Engineer: The target is acetate kinase from Lactobacillaceae, possibly just one domain of it: MSKVLIVNAGSSLLKFKLFDMPKEDVLADGEIERLNMPGSIVKVKYGDGQVYKTVEDNIDYERSAAIMLNGLKDLEAV

The starting binder is an antibody Fv, numbered sequentially along each chain: VH: EVQLVQSGAEVKKPGSSVKVSCKASGYTFTNFRIHWVRQAPGQGLEWIGYIILYSGNTKYAQKFQGRVTLTSDKSTSTAYMELSSLRSEDTAVYYCARLRQVFSHETVWGQGTTVTVSS VL: DIQMTQSPSSLSASVGDRVTITCRASEHIENFLSWYQQKPGKVPKLLIYNAKKLQEGVPSRFSGSGSGTDFTLTISSLQPEDVATYYCQHYYDLAPTFGQGTRLEIK

The two are predicted to dock like this:
Amino acid sequence: MSKVLIVNAGSSLLKFKLFDMPKEDVLADGEIERLNMPGSIVKVKYGDGQVYKTVEDNIDYERSAAIMLNGLKDLEAV
Amino acid sequence: EVQLVQSGAEVKKPGSSVKVSCKASGYTFTNFRIHWVRQAPGQGLEWIGYIILYSGNTKYAQKFQGRVTLTSDKSTSTAYMELSSLRSEDTAVYYCARLRQVFSHETVWGQGTTVTVSS
Amino acid sequence: DIQMTQSPSSLSASVGDRVTITCRASEHIENFLSWYQQKPGKVPKLLIYNAKKLQEGVPSRFSGSGSGTDFTLTISSLQPEDVATYYCQHYYDLAPTFGQGTRLEIK
Repeated sequence: MSKVLIVNAGSSLLKFKLFDMPKEDVLADGEIERLNMPGSIVKVKYGDGQVYKTVEDNIDYERSAAIMLNGLKDLEAV
Repeated sequence: EVQLVQSGAEVKKPGSSVKVSCKASGYTFTNFRIHWVRQAPGQGLEWIGYIILYSGNTKYAQKFQGRVTLTSDKSTSTAYMELSSLRSEDTAVYYCARLRQVFSHETVWGQGTTVTVSS
Repeated sequence: DIQMTQSPSSLSASVGDRVTITCRASEHIENFLSWYQQKPGKVPKLLIYNAKKLQEGVPSRFSGSGSGTDFTLTISSLQPEDVATYYCQHYYDLAPTFGQGTRLEIK
């Protein structure tokens, strides 16, 4: 069994999904919107329909990666 | 909604062990993490470690490595902290708690368990 | 483990004063920092999370600032009920350690 993290980074958006392989179950599905803008939005779906959402100003790519990686550790996902 | 209820006060001799329980209710997460924190009289909060209630996975603070054992019983939703080789400086209130995490909205503290170590 | 160092260890201030408490992390922790208030004989209560976000039900005179390694808790106008010990705590990794605490008293 392995876990695969897919990250798709755009100009103002970072999206990620964590899969439990080989079954391809989605363990977490998240996005961080409005990068480098006031009111950047973090949204993550995980578990049995739990949703995490917060707003933080001016999330850059380095910060967004830290949120993703440390947040996934909190879910015991990595 | 989430509640953490701890076992009662303990008085122990130096060199012995203590085991404190923490019963959780009202949670829905499969990776429900319970932290243990202590506070000696007149002193600050000191993180001891955590356990994931369902999986039994643990992490310990470096200071407590080798003396503390965290266990869980998911059938009773109860976490346990055992501290061995007790010394007088282990006299403290021991809390179980839900602490702030990156993907979390809740904090909850147990009522505390006073452990007194005296000759 | 990441060390959290608070300053000052204690302070006295008058009602209405602006109070500032600082917390320094031994390594960069982004904004994964919370502030707790603990009144005598009570369990700690969350005040601020993600360095700057006010927890629901917390009076607006409390605010947080900082990122990286240096963080500040501010009480804009001290009230008698704010007598407590204040703790910072990080959650940057899986070992969420506390600062040593700052005891706040009224003169």

Where does it sit?

Analyst: Against a helical stretch of the target from Arg63 to Ala77, and on neighbouring strands carrying Val44, Tyr46 and Tyr52. Heavy CDR3 reaches between helix and strands, while the light chain mainly meets the helix. Nothing is measured in a lab: every structure and outcome here is a computed prediction.

Engineer: Light Leu94, in CDR3, rests against target Lys73. Would L94R leave the antibody binding any differently from the starting design?

Analyst: Yes, more weakly, by prediction. No reliable pose emerges. Arginine may put an unwelcome positive charge beside Lys73, where leucine offers a nonpolar surface.

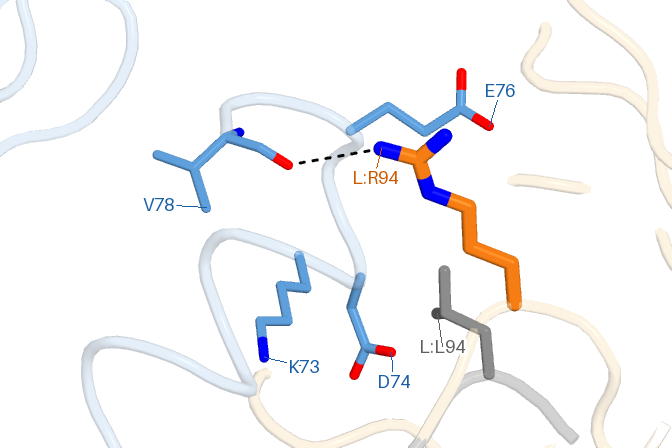
Light L94R near target Lys73 and Asp74, with the old side chain gray, the new one orange and target residues blue. Only one of the repeated predictions is pictured each time, with dashes for its possible hydrogen bonds; some don't hold up in repeat predictions, and the text doesn't count them.

Engineer: Heavy Phe103, in CDR3, packs against target Val44, Tyr52, Gly71 and Leu75. Does binding get worse or better with F103I?

Analyst: Much worse, most likely, and the antibody cannot be placed with confidence. Isoleucine is hydrophobic too, but probably too short to fill this pocket between helix and strands.

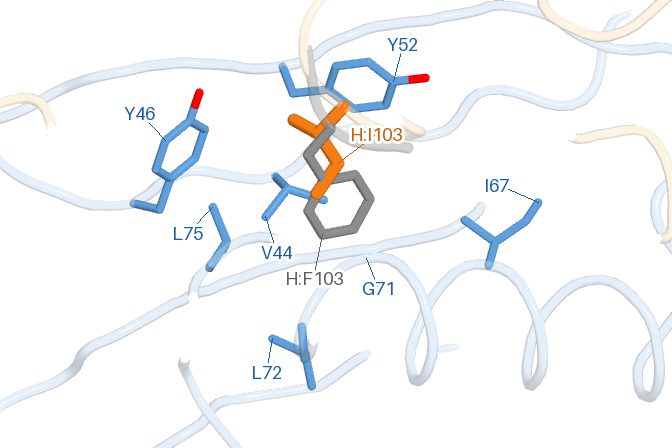
Heavy F103I laid onto the earlier pose, near target Val44, Tyr52 and Leu75.

Engineer: Light Phe32, in CDR1, lies against target Arg63 and Asn70. Could F32V weaken the interaction?

Analyst: Yes, it is predicted to weaken it greatly, leaving the pose uncertain. A small branched side chain presumably cannot cover the helix as the flat ring does.

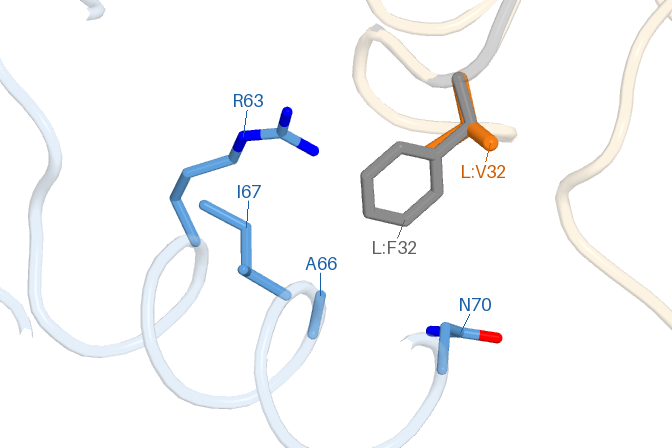
Light F32V laid onto the earlier pose, near target Arg63 and Asn70.

Engineer: Back to heavy Phe103, in its pocket by target Val44 and Tyr52. Does F103L make a stronger binder or a weaker one?

Analyst: A far weaker one is predicted, again without a dependable pose. Leucine fares like isoleucine, which suggests that the pocket needs aromatic bulk as well as hydrophobicity.

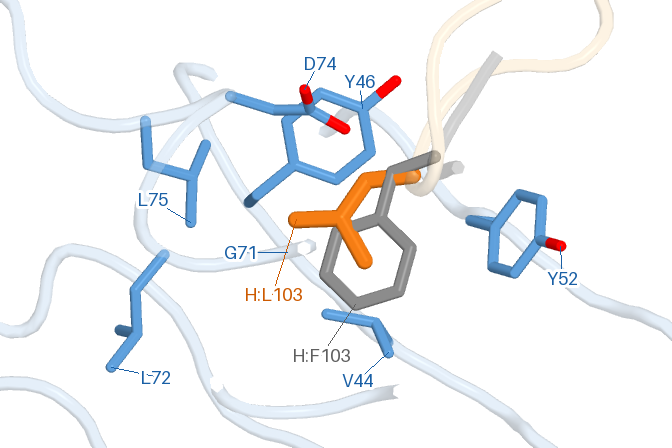
Heavy F103L near target Val44, Tyr52 and Leu75.

Engineer: Heavy Arg100, in CDR3, only grazes target Tyr52. Would R100I change how the antibody binds?

Analyst: Yes, it is expected to bind more strongly, and this becomes the working design. Ile100 makes no lasting target contact, but heavy Phe103 gains packing against target Tyr46. The benefit may be indirect, through how the loop sits.

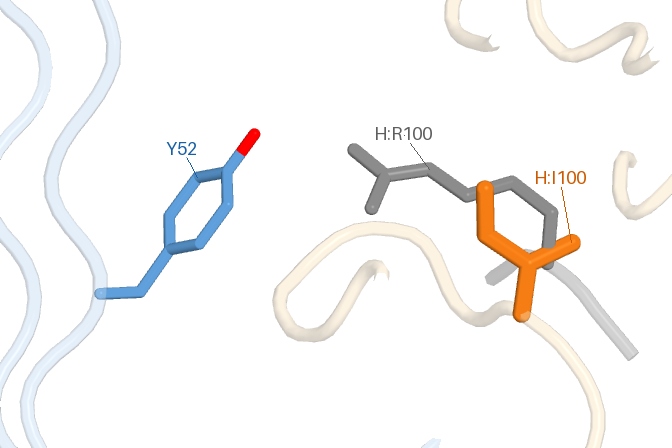
Heavy R100I near target Tyr52.

Engineer: In that design, light Phe32 rests on target Asn70. Is binding worse or better with F32S?

Analyst: Far worse, most likely, with no convincing pose. Small, polar serine probably gives up the ring's broad contact with the helix.

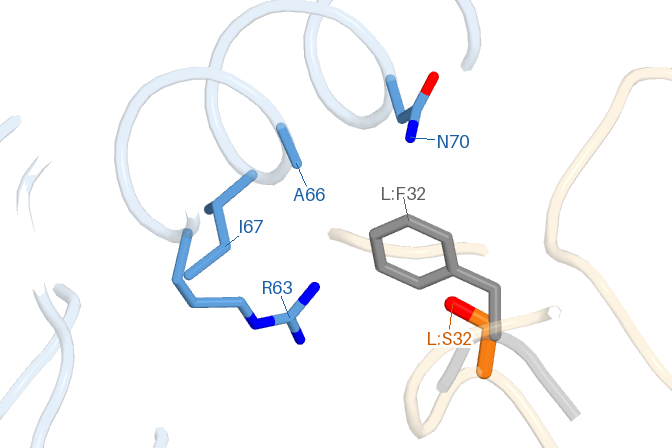
Light F32S near target Ile67 and Asn70.

Engineer: Light Tyr92, in CDR3, also leans on target Asn70. Could Y92F weaken the interaction?

Analyst: Unlikely; predicted binding stays similar. Phenylalanine keeps the Asn70 packing, so the hydroxyl seems dispensable. The working design retains tyrosine.

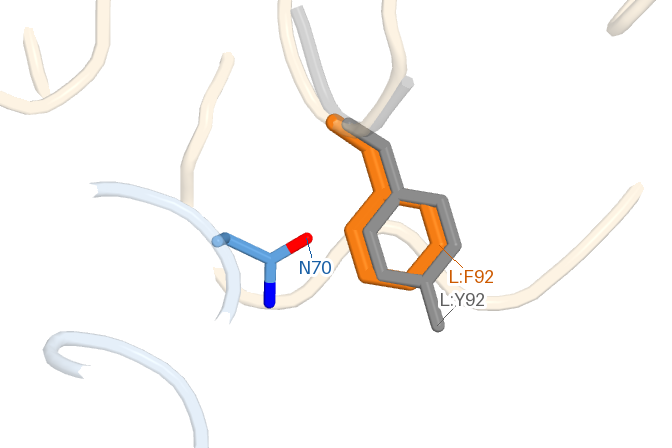
Light Y92F beside target Asn70.

Engineer: The next trial pairs heavy S104D with light F32M. Ser104 brushes target Tyr46 and Tyr52, and Phe32 sits on target Asn70. Stronger binder or weaker?

Analyst: A much weaker one, as modelled, with no trustworthy pose. Losing the light-chain ring fits the earlier results, but aspartate might also be costly beside the pocket. This trial cannot separate them.

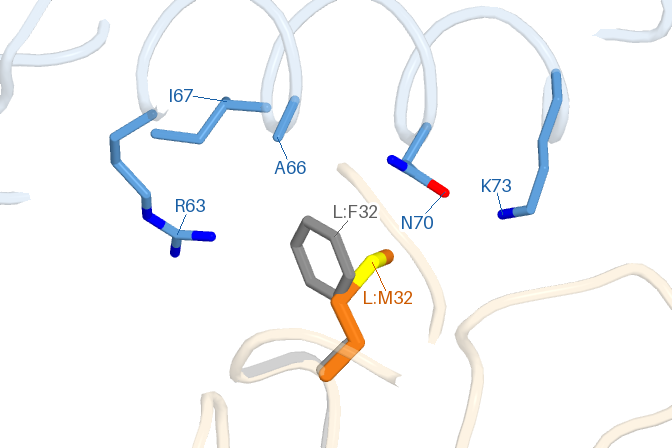
Light F32M laid onto the earlier pose, near target Ile67 and Asn70.

Engineer: Heavy Val102, in CDR3, packs against target Asn70 and Gly71, and its backbone hydrogen-bonds to target Tyr52 and Asp74. Would V102W bind any differently?

Analyst: Yes, far more weakly, by prediction, and its placement is unresolved. Valine lies close against the helix, where tryptophan probably has no room without displacing those backbone bonds.

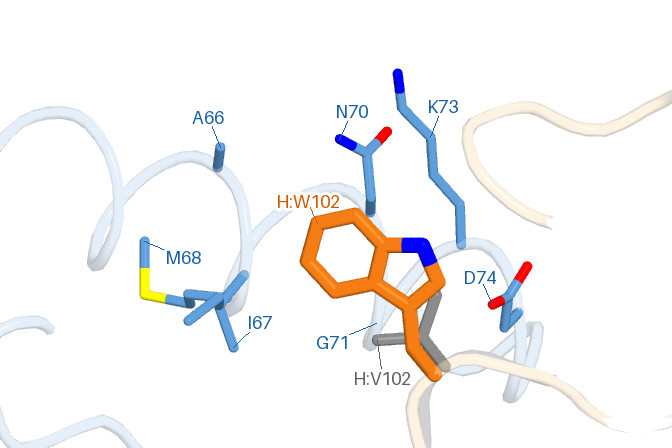
Heavy V102W near target Asn70, Gly71 and Asp74.

Engineer: Heavy Phe103 now touches target Val44, Tyr46, Tyr52, Gly71 and Leu72, with a backbone hydrogen bond to Tyr46. Does binding get worse or better with F103W?

Analyst: Better, most likely, and it joins the working design. Tryptophan keeps those contacts, adds target Phe16, Ala28, Met68 and Leu75, and hydrogen-bonds to the backbone of target Ile67. The larger ring system seems to fill the pocket more completely while supplying a donor that phenylalanine lacks.

Elsewhere, heavy Thr30 gains hydrogen bonds to target Asp48, and heavy Thr28 loses one to target Gln50. Light Glu30 and Asn31 lose their polar links to target Arg63, and Glu30 ends up near the like charge of target Glu62.

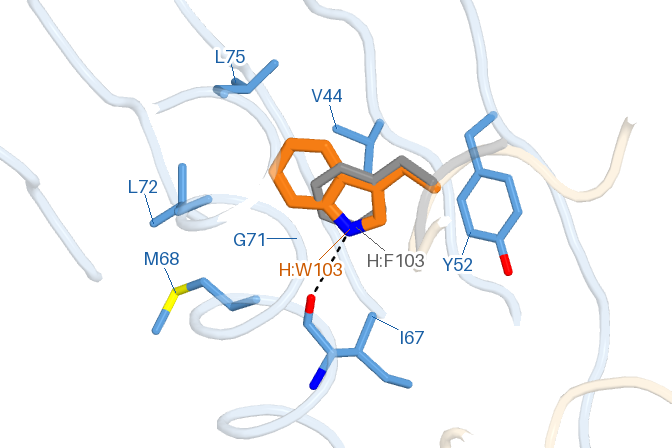
Heavy F103W among target Val44, Tyr52, Ile67, Met68 and Leu72.

Engineer: Now heavy S104N with light K53F. Ser104 skims target Tyr46 and Tyr52, while Lys53, in CDR2, hydrogen-bonds to the backbone of target Val55. Could the pair weaken the interaction?

Analyst: Unlikely; the pair is predicted to strengthen it, and both are carried forward. Asn104 still only skims the tyrosines. Phe53 trades the hydrogen bond for packing on target Glu56, and light Asn31 regains its bond to target Arg63. A ring may suit that strand surface, but neither substitution can be credited alone.

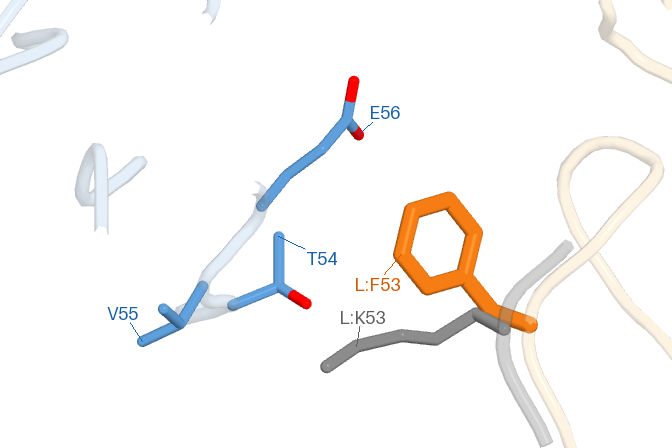
Light K53F near target Val55 and Glu56.

Engineer: Heavy Phe29, in CDR1, packs against target Gln50, and heavy Tyr50, in CDR2, has no lasting target contact. Do F29I and Y50R together give a stronger binder or a weaker one?

Analyst: A weaker one, in the prediction. Ile29 still meets Gln50, and Arg50 just reaches target Ala77. Heavy Arg33 gains a salt bridge to target Asp74, while heavy Gln101 loses its packing there. These mixed changes don't show which substitution is responsible.

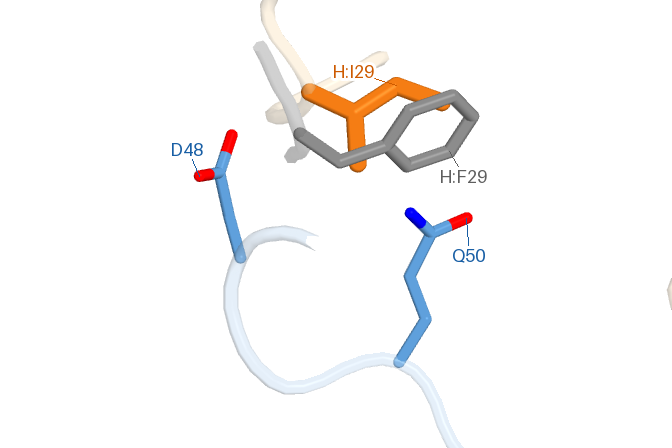
Heavy F29I near target Asp48 and Gln50.

Engineer: Heavy Ile52, in CDR2, rests on target Ala77. Would I52L bind any differently from the working design?

Analyst: No, essentially no differently, as computed. Leucine only brushes target Ala77 and Val78, so this edge seems tolerant of either shape. Isoleucine stays.

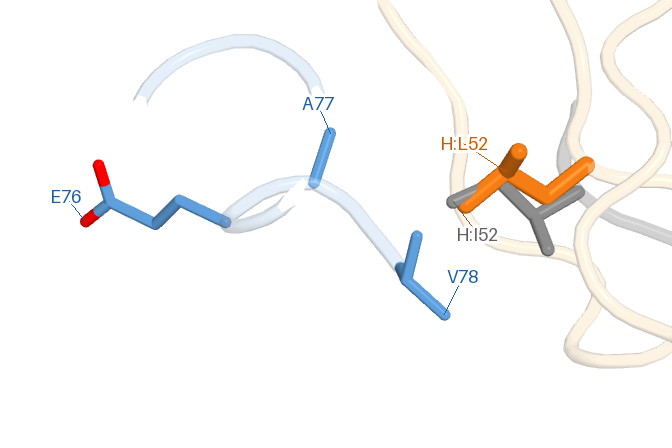
Heavy I52L near target Ala77 and Val78.

Engineer: Take heavy F29Y with light N31S. Phe29 packs against target Gln50, and light Asn31, in CDR1, hydrogen-bonds to target Arg63. Is binding worse or better?

Analyst: Better, most likely, and both enter the working design. Tyr29 keeps the Gln50 contact, while Ser31 hardly reaches Arg63. Heavy Arg33 gains a salt bridge to target Asp74, heavy Asn57 bonds to the backbone of target Val78, and the backbone of heavy Val102 bonds to target Tyr52. The heavy chain may seat better, though which substitution helps is unresolved.

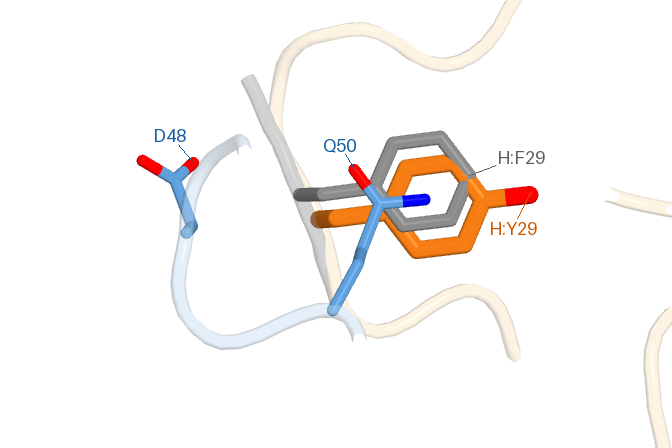
Heavy F29Y near target Asp48 and Gln50.

Engineer: Heavy Val102 lies on target Ile67, Asn70 and Gly71, and heavy Trp103 fills the pocket. Could V102I with W103V weaken the interaction?

Analyst: Yes, a large weakening is predicted, with no credible pose. Valine at 103 probably leaves the pocket underfilled, echoing leucine and isoleucine there. That leaves the effect of V102I alone unknown.

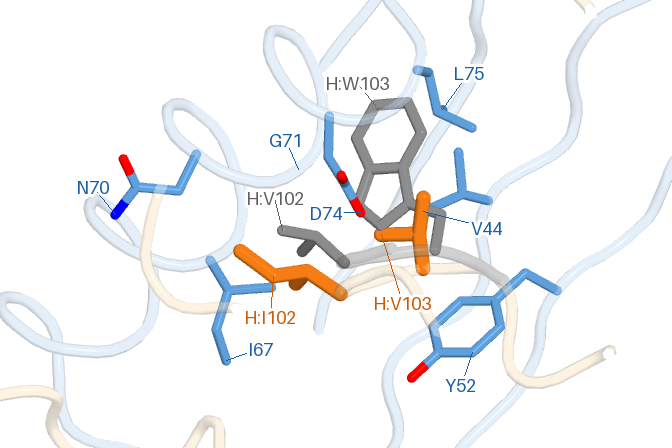
Heavy V102I and W103V near target Val44, Tyr52, Gly71 and Asp74.

Engineer: Heavy Gln101, in CDR3, packs against target Asp74. Does Q101R make a stronger binder or a weaker one?

Analyst: A weaker one is predicted. Arginine keeps the packing and adds a salt bridge to Asp74, but heavy Val102 loses its backbone bond to that residue. Heavy Asn57 also loses its bond to the backbone of target Ala77, and light Phe32 its packing on target Ile67. The new charge pair apparently disturbs more than it adds, so glutamine stays.

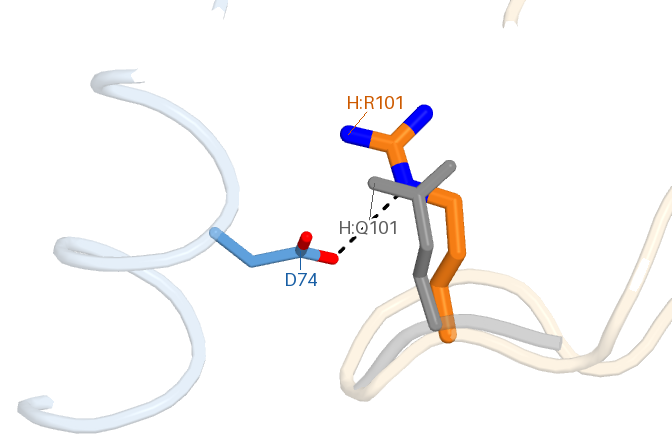
Heavy Q101R beside target Asp74.

Engineer: Heavy Trp103 reaches target Phe16, Ala28 and Met68 and bonds to the backbone of target Ile67. With the other substitutions in place, would W103F bind any differently?

Analyst: Yes, more weakly, by prediction. Phenylalanine holds the rest of the pocket but loses all those contacts, and light Tyr92 loses a backbone bond to target Asn70. This supports the inference that tryptophan's reach and hydrogen bond matter.

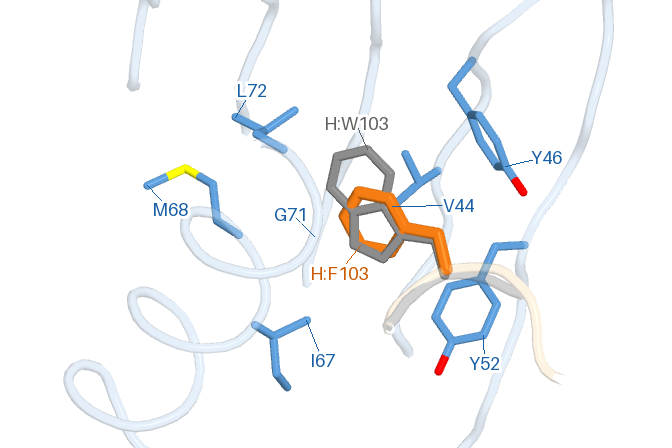
Heavy W103F among target Val44, Tyr46, Ile67 and Met68.

Engineer: Heavy Tyr50 now grazes target Ala77, and light Glu30, in CDR1, rests on target Ala66. Does binding get worse or better with heavy Y50F plus light E30D?

Analyst: Most likely neither. Phe50 packs against Ala77, and Asp30 keeps Ala66 while forming a salt bridge to target Arg63. Exposed salt bridges often add little because they compete with water, which may apply here. Neither substitution is kept.

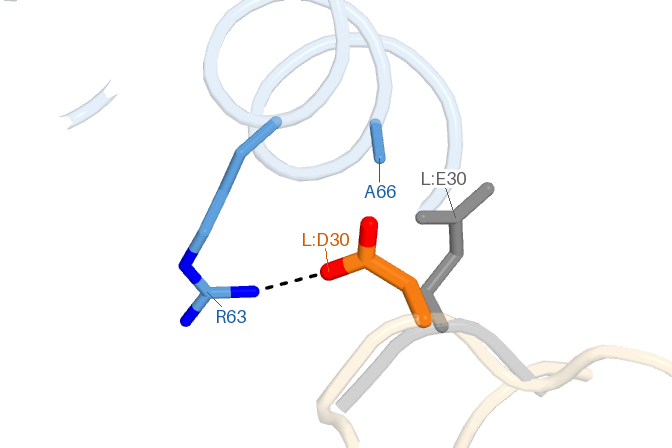
Light E30D near target Arg63 and Ala66.

Engineer: Which design comes out best overall?

Analyst: The one carrying heavy F29Y, R100I, F103W and S104N with light N31S and K53F. It has a confidently modelled interface and is predicted to bind far better than the start: VH: EVQLVQSGAEVKKPGSSVKVSCKASGYTYTNFRIHWVRQAPGQGLEWIGYIILYSGNTKYAQKFQGRVTLTSDKSTSTAYMELSSLRSEDTAVYYCARLIQVWNHETVWGQGTTVTVSS VL: DIQMTQSPSSLSASVGDRVTITCRASEHIESFLSWYQQKPGKVPKLLIYNAKFLQEGVPSRFSGSGSGTDFTLTISSLQPEDVATYYCQHYYDLAPTFGQGTRLEIK

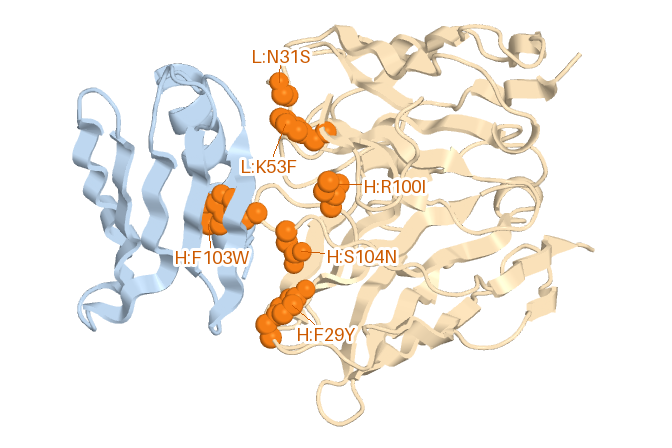
The final complex, with the target pale blue, the binder pale orange and the side chains that differ from the start as orange spheres.

Engineer: So what does this target want from a binder?

Analyst: Above all, the predictions favor a large aromatic at heavy 103, filling the pocket between helix and strands. Tryptophan leads, phenylalanine follows, and the aliphatic residues tried fare far worse. They also favor compact valine at heavy 102, with its backbone bonded to target Tyr52 and Asp74, and phenylalanine at light 32 against the helix. Light 92 accepts tyrosine or phenylalanine, and heavy 100 does better with isoleucine than arginine. Heavy Tyr29 and Asn104 and light Ser31 and Phe53 are favored only as parts of their pairs.

The predictions argue against shrinking the rings at heavy 103 or light 32, crowding heavy 102, and placing arginine at light 94 or heavy 101. Here, close fit appears to count for more than an added salt bridge.